A histidine on a helix of the target, a bacterial DUF952 domain-containing protein, gave this site its character, offering the starting nanobody both hydrogen bonds and a ring to pack against. All structures and binding effects described here were computed, and however reasonable they look, none was measured.

Target sequence: MTDSLIYKIAPRALWQAAEAAGRFEGAPVDVADGFIHFSTSAQVAETAAKHFAGQDDLLLVAVRTERLDPALLRYEPSRGGDLFPHLYGPLDLQAVAWVRELPLGPHGRHLFPAFEG

Starting nanobody, numbered sequentially rather than by an antibody scheme: QVQLVESGGALVQPGGSLRLSCAASGFTVSDYAMKWYRQAPGKEREWVAAIYRTIGMTTYEDSVKGRFTISRDDARNTVYLQMNSLKPEDTAVYYCAAVGPVSGLNTWLGGSSVHWGQGTQVTVSS

Structure prediction before any mutation:
């Protein structure tokens, strides 16, 4: 079953460039791999801890999977062998449901909103 | 110190084959998306093929699918473009490019860099 929302953590400056361009091409890791790495709601806190530890000025971008080309969205093994959503193309910003701040909280963990559809 | 050097460009007849090489130094080709582009006279540079960092996933522009094959030899730090069933429309200067993270930086942050070779001429003519 495909999730209704998938999530990308992005630095503000990178996301602002995407807004100016009308599409998000990916972080450097995404460009090198050939697909944009996303997380499900169950995965995104670990993504923050693993790749964004201690980073502030981050945004949490929620994307509606129904607005993506189903031929381009694949769930594939990544860290630890779990399946992660990968988008094989740029993210059209019309697929974005919302963008929110992702602040650091006490003890250096990022504070996530309640996840919803 | 990053360099990409293309070689193998030649004059060939329609229907012929040619293999281009892109030798890299100053970085490891398997850490980057490696791509071929081409530019015909008076036209903009266009993407042709890519091989990506992970398991060597490959993608191709529609007009070359089934005729061109991109590959990577990690031991030689070299990328190849095998071109079969060549057509006059394939005449162009072919460029190798490396696209990926800036070395030593967190790859989930910041932007990407692109490194270009100087190109090699392919001419398909009777």
């Amino acid at each position: 079953m495909t999730d209704s929302l998938i999530y990308k953590i992005a630095p503000r400056a990178l996301w602002q460039a995407a807004e100016a361009a009308g599409r998000f091409e990916g972080a450097p890791v995404d460009v090198a791999d050939g697909f944009i790495h996303f997380s499900t709601s169950a995965q995104v806190a670990e993504t923050a801890a693993k790749h964004f530890a201690g980073q502030d000025d981050l945004l949490l971008v929620a994307v509606r999977t129904e607005r993506l080309d189903p031929a381009l969205l694949r769930y594939e093994p990544s860290r630890g062998g779990d399946l992660f959503p990968h988008l094989y193309g740029p993210l059209d910003l019309q697929a974005v449901a919302w963008v929110r701040e992702l602040p650091l909280g006490p003890h250096g963990r990022h504070l996530f909103p309640a996840f919803e559809g | 110190q990053v360099q990409l050097v293309e070689s193998g460009g030649a004059l060939v007849q329609p229907g012929g084959s040619l293999r281009l090489s892109c030798a890299a130094s100053g970085f490891t080709v398997s850490d980057y998306a490696m791509k071929w582009y081409r530019q015909a006279p008076g036209k903009e540079r266009e993407w042709v093929a890519a091989i990506y960092r992970t398991i060597g996933m490959t993608t191709y522009e529609d007009s070359v699918k089934g005729r061109f094959t991109i590959s990577r030899d990690d031991a030689r730090n070299t990328v190849y473009l095998q071109m079969n069933s060549l057509k006059p429309e394939d005449t162009a200067v072919y460029y190798c490019a490396a696209v990926g993270p800036v070395s030593g930086l967190n790859t989930w942050l910041g932007g990407s860099s692109v490194h270009w070779g100087q190109g090699t001429q392919v001419t398909v003519s009777s």

In the starting model, Trp108 of the binder's CDR3 loop lay against that histidine, His51, and target Val29, His37 and Phe52, while CDR2 covered target Ala32 to Gly34. Each variant was compared with the parent sequence, meaning the best design up to that point.

Met57Arg, in CDR2, was predicted to boost binding. Methionine had rested against target Gly34 and Tyr88. Arginine kept the tyrosine contact and formed a hydrogen bond to the Gly34 backbone, so it probably gained by adding a polar tip to a similarly long, flexible stem. The replacement was carried forward.

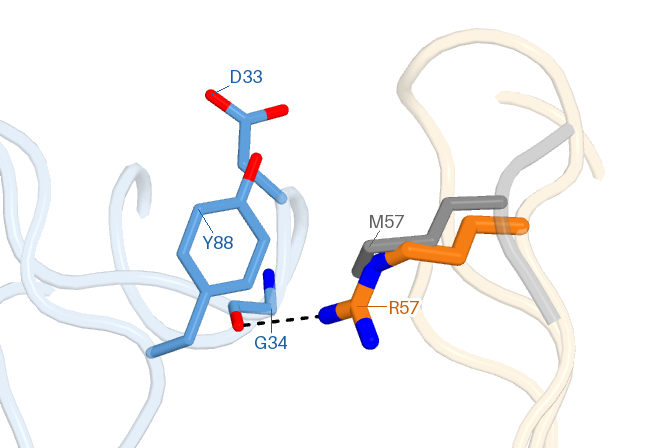
Met57Arg is shown with the old side chain in gray, the new one in orange, and target Asp33, Gly34 and Tyr88 in blue. Dashes in these pictures mark polar contacts in a single prediction; some don't hold up in repeat predictions, and the text doesn't count them.

Thr107Pro, in CDR3, came out ahead in the prediction and joined the parent sequence. Both residues packed against target Val29 and shared a main-chain hydrogen bond with it, so these contacts did not explain the gain. Proline restricts backbone rotation and may have held the loop closer to its bound shape.

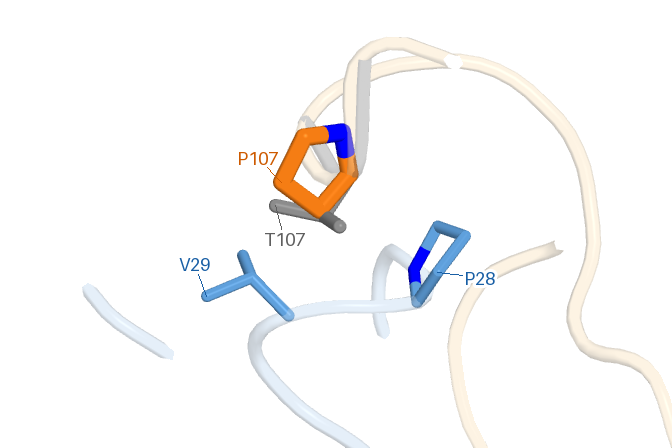
Thr107Pro is shown beside target Pro28 and Val29.

Gly110Ile, also in CDR3, was expected to reduce affinity and was set aside. Glycine had only grazed target Pro11, Leu14, Ala27 and Pro28, whereas isoleucine packed against Ala13 and Leu14, and binder Thr54 gained contact with target Phe35. The added packing may have been outweighed by the strain of fitting a branched residue into the loop.

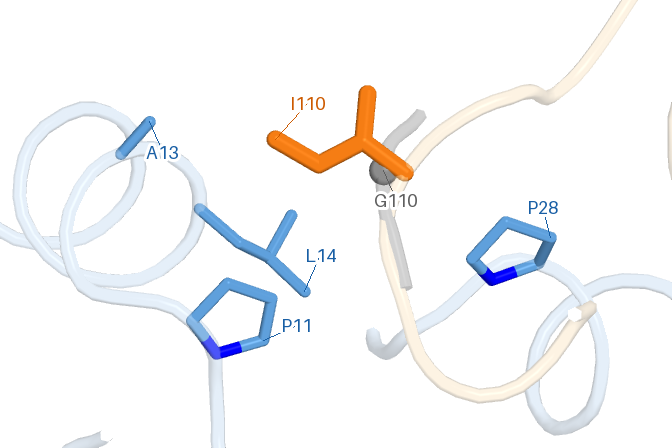
Gly110Ile appears with target Pro11, Ala13, Leu14 and Pro28.

The CDR2 replacement Tyr52His was predicted to be severely damaging. Histidine still met target Asp33 and Gly34, as tyrosine had, but binder Ala33 lost its contact with target Ala32. The smaller, more polar ring perhaps filled the space less well, although so modest a change in contacts hardly accounted for the size of the loss. Tyrosine stayed.

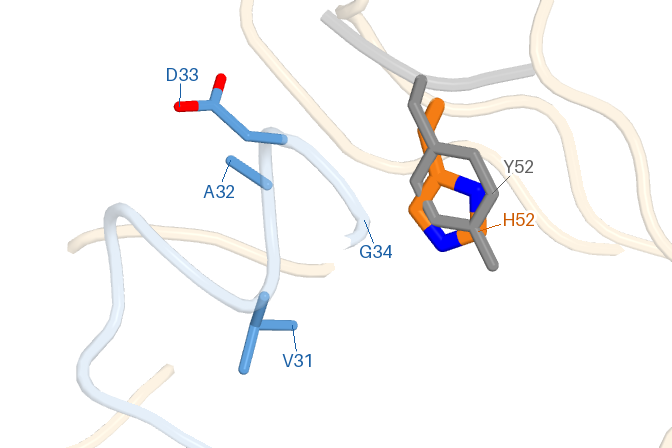
Tyr52His is drawn against target Val31, Ala32, Asp33 and Gly34.

With Gly100Trp in CDR3, the design came out far behind in the prediction, and glycine was retained. It had lain just within reach of target Pro28 and Ala32, while tryptophan found no lasting contact with the target. The large ring presumably disturbed the loop and gave nothing in return.

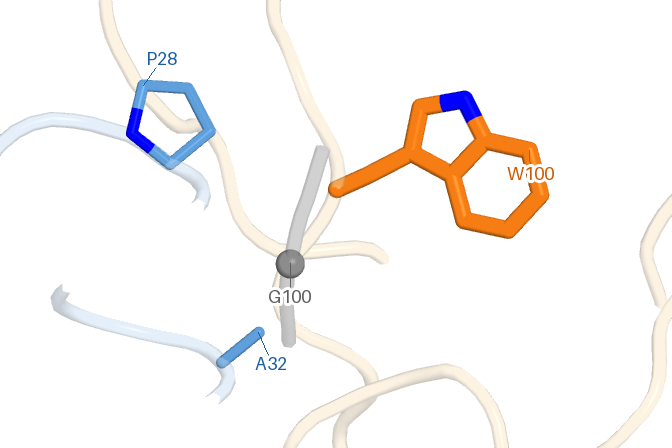
Gly100Trp is shown with target Pro28 and Ala32.

Tyr52Ile + Pro107Arg, one replacement in each of these two loops, was predicted to diminish binding sharply and was dropped. In the parent sequence, Tyr52 had covered target Asp33 and Gly34, and Pro107 had held target Val29 through packing and a backbone hydrogen bond. The variant could not be placed reliably on the target, so its contacts were unknown, and neither replacement could be blamed alone.

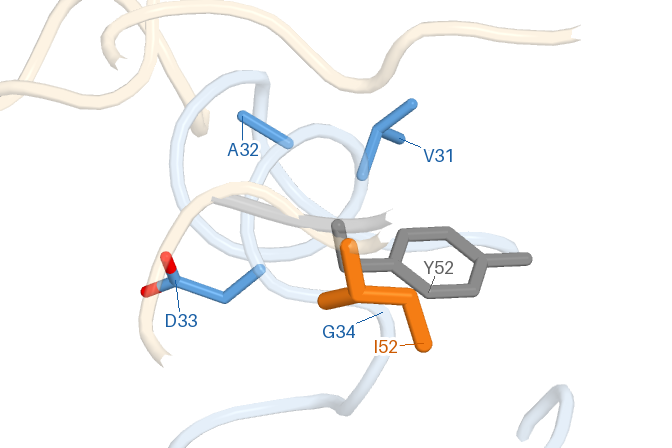
Tyr52Ile is shown near target Val31 to Gly34, with the variant laid onto the parent's pose.

Thr54Asn, in CDR2, was predicted to be tolerated, with essentially no change. Both small polar side chains formed a hydrogen bond to target Asp33, which suggested that either could do the job. The parent sequence kept threonine.

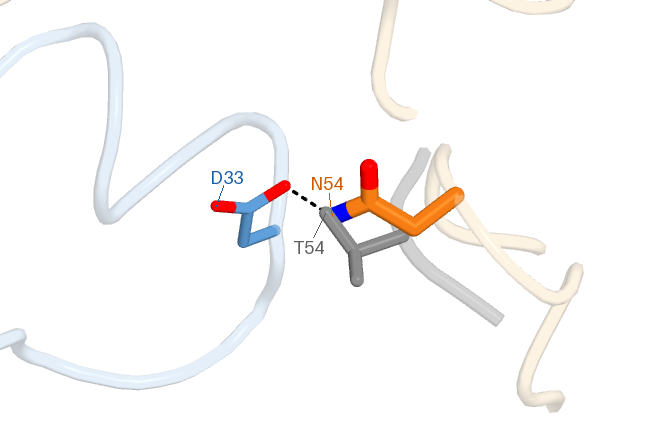
Thr54Asn appears beside target Asp33.

Arg53Met + Ser112Leu, in CDR2 and CDR3 respectively, was expected to enhance affinity, and both were carried forward. Arg53 had packed against target Ala32 and Asp33, with a backbone hydrogen bond to the first and a salt bridge to the second. Methionine gave up those polar links and lay against target Val31 and Ala32. Where Ser112 had merely brushed target Pro28 and Val31, leucine packed against both and against Glu25.

The binder also shifted on the target. Its Lys35 formed a salt bridge with target Glu25, and its framework Tyr37 hydrogen-bonded to that glutamate and leaned on target Arg23. Meanwhile, binder Ala33, Tyr52 and Val99 lost contact with target Ala32, Asp33 and Val31, respectively. Better cover for the nonpolar side of the target helix, together with the new polar links, plausibly outweighed these losses, but the credit could not be divided between the replacements.

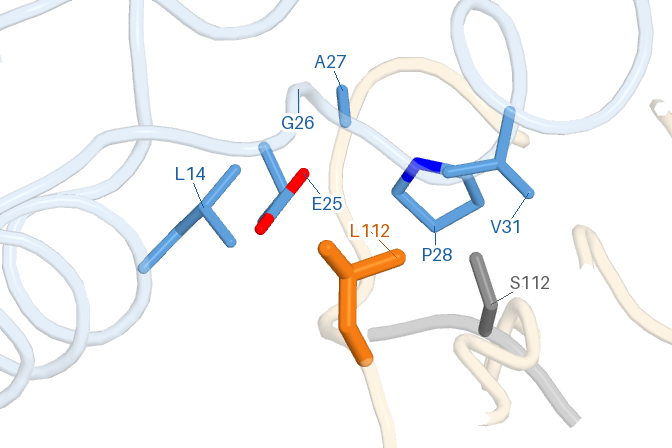
Ser112Leu is shown among target Leu14, Glu25, Gly26, Ala27, Pro28 and Val31.

Asn106Tyr, in CDR3, was expected to reduce affinity greatly and was not kept. Asparagine had made a hydrogen bond to the backbone of target His51. The variant yielded no trustworthy bound arrangement, leaving only the inference that a long aromatic side chain could not reproduce that close polar contact.

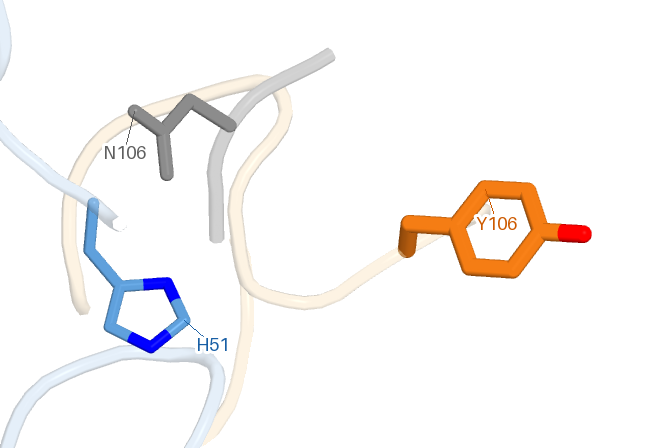
Asn106Tyr is shown by target His51, with the variant superimposed on the parent's pose.

Val102Tyr, in the same loop, came out well behind the parent sequence in the prediction. Valine had scarcely reached target Pro28. Tyrosine packed against it, and binder Leu112 gained target Ala27, but binder Pro101 lost its own hold on Pro28. In CDR2, Ile55 and Arg57 parted from target Asp33 and Phe35, respectively. The ring seemed to win its contact at the expense of the wider fit, and valine remained.

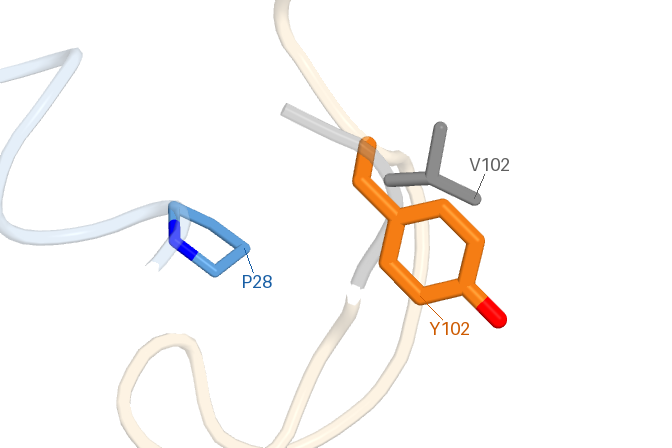
Val102Tyr is drawn with target Pro28.

Gly110Asp was predicted to be highly damaging and was discarded. The CDR3 glycine had skimmed target Leu14 and Pro28, and aspartate only skimmed Pro28. Binder Trp47, Ile55 and Arg57 lost their respective contacts with target Leu72, Asp33 and Phe35. Since isoleucine had also fared poorly here, the position probably needed glycine's small size or backbone freedom, and an unpaired charge near nonpolar surface may have added to the cost.

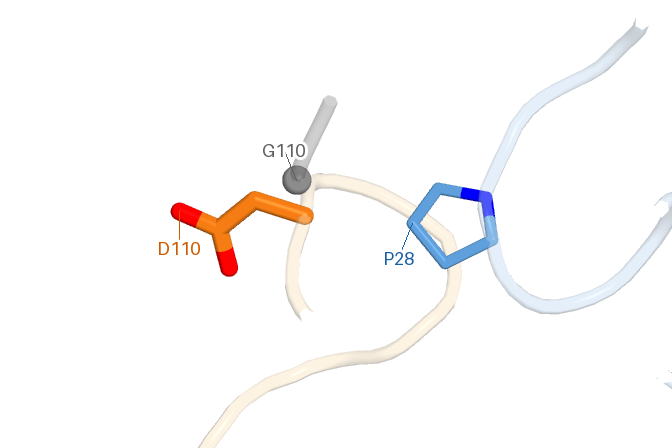
Gly110Asp appears near target Pro28.

Tyr52Asn + Gly111Val, spanning CDR2 and CDR3, was predicted to diminish binding greatly, and neither was adopted. Tyrosine had packed against target Val31 and Gly34. Asparagine kept Gly34 and hydrogen-bonded to the Ala32 backbone but let go of Val31. Valine pressed on target Ala13 and Leu14, where glycine had lightly touched Leu14 and Pro28, and binder Ile55 lost target Asp33. The two effects could not be separated, though the result agreed with the other variants lacking Tyr52.

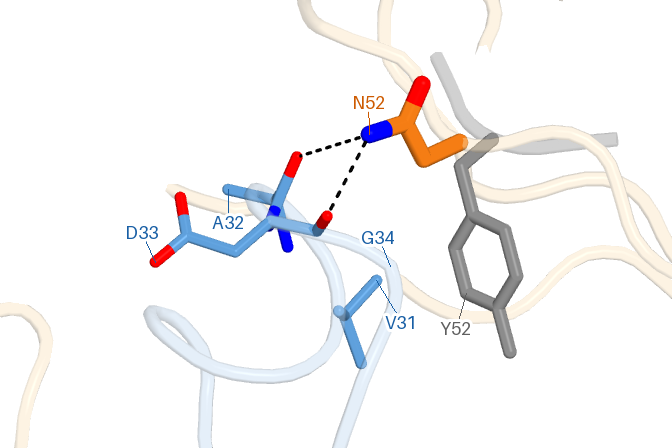
Tyr52Asn is shown alongside target Val31, Ala32, Asp33 and Gly34.

The CDR3 variant Pro101Leu came out far behind in the prediction, so proline stayed. Leucine preserved proline's contact with target Pro28 and added Ala32, but the binder moved. Its Tyr52 gained target Ala32 and Asp33, while its Lys35 and Tyr37 lost their polar links to target Glu25, and Tyr37 left target Arg23. The compact, rigid proline may have supported the orientation that allowed those interactions.

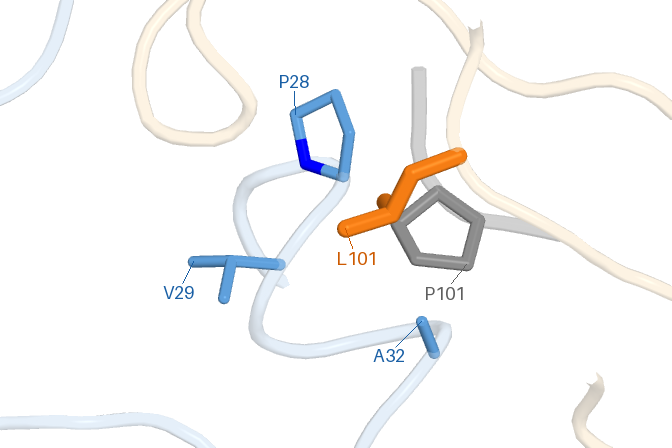
Pro101Leu is shown with target Pro28, Val29 and Ala32, the old binder laid onto the new pose.

Met53Trp, in CDR2, was expected to reduce affinity steeply and was left behind. Methionine had fitted against target Val31 and Ala32, but no dependable placement emerged for the variant. Arginine and methionine, both flexible, had each been accommodated here, so a broad, rigid ring was possibly too bulky.

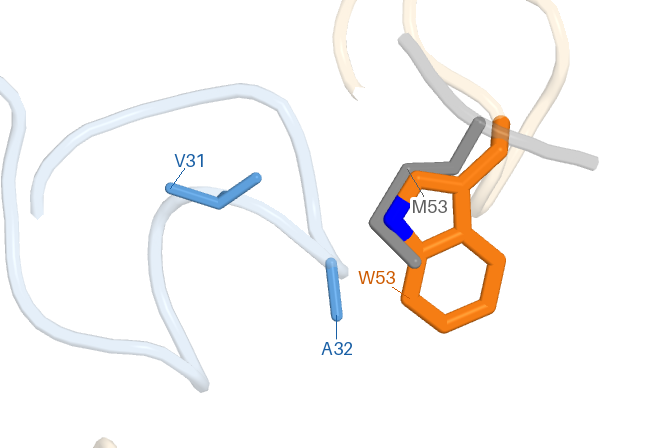
Met53Trp appears with target Val31 and Ala32, the variant overlaid on the parent's pose.

Leu112Ile, in CDR3, was predicted to diminish binding, and leucine was retained. Leucine had spanned target Glu25, Pro28 and Val31, whereas isoleucine reached only Pro28. Binder Val99 regained target Val31, but binder Ile55 lost target Asp33. Because the two side chains are isomers, shape was the likely cause, with branching next to the backbone covering less of this patch.

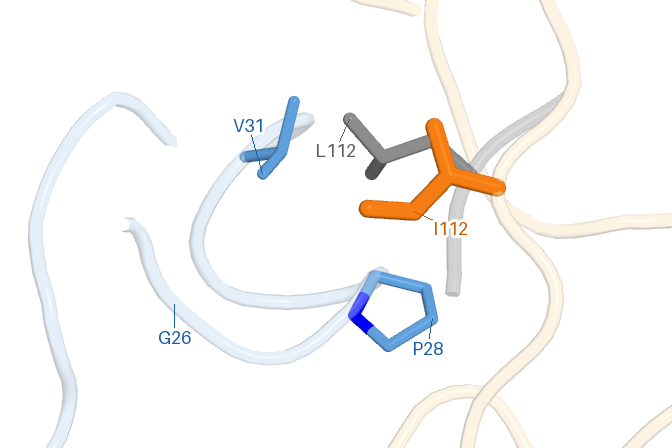
Leu112Ile is shown with target Gly26, Pro28 and Val31, the old binder superimposed on the new pose.

The best design overall carried Arg53Met + Met57Arg + Thr107Pro + Ser112Leu. It came out far ahead of the starting nanobody in the prediction, with a confidently modelled interface.

Final sequence: QVQLVESGGALVQPGGSLRLSCAASGFTVSDYAMKWYRQAPGKEREWVAAIYMTIGRTTYEDSVKGRFTISRDDARNTVYLQMNSLKPEDTAVYYCAAVGPVSGLNPWLGGLSVHWGQGTQVTVSS

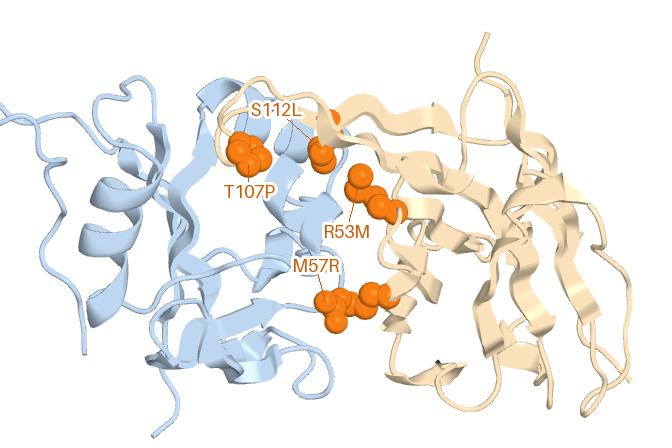
The whole final complex is shown with the target in pale blue, the binder in pale orange, and the side chains that differ from the start as orange spheres.

Against this target, the predictions favored close nonpolar cover for the helical residues Pro28, Val29, Val31 and Ala32. The binder supplied it with prolines at 101 and 107, tyrosine at 52, and the jointly introduced methionine at 53 and leucine at 112. Polar groups suited positions that reached the target backbone: a short asparagine at 106 for target His51, and a long arginine at 57, which in the final model bonded to target Asp33 while lying along Gly34, Phe35 and Tyr88.

Other supports were modelled but never varied. Binder Trp108 sat among target Val29, His37, His51 and Phe52, binder Leu109 met target Pro11, Phe52 and Gln55, and binder Lys35 and Tyr37 gave target Glu25 its polar partners.

The predictions disfavored replacing the binder's glycines at 100 and 110, giving up its Tyr52 or Pro101, moving the branch point at 112, and putting large aromatic rings at 53, 102 or 106. They favored side chains that fitted the existing surface, since a new local contact often came with the loss of others across the interface.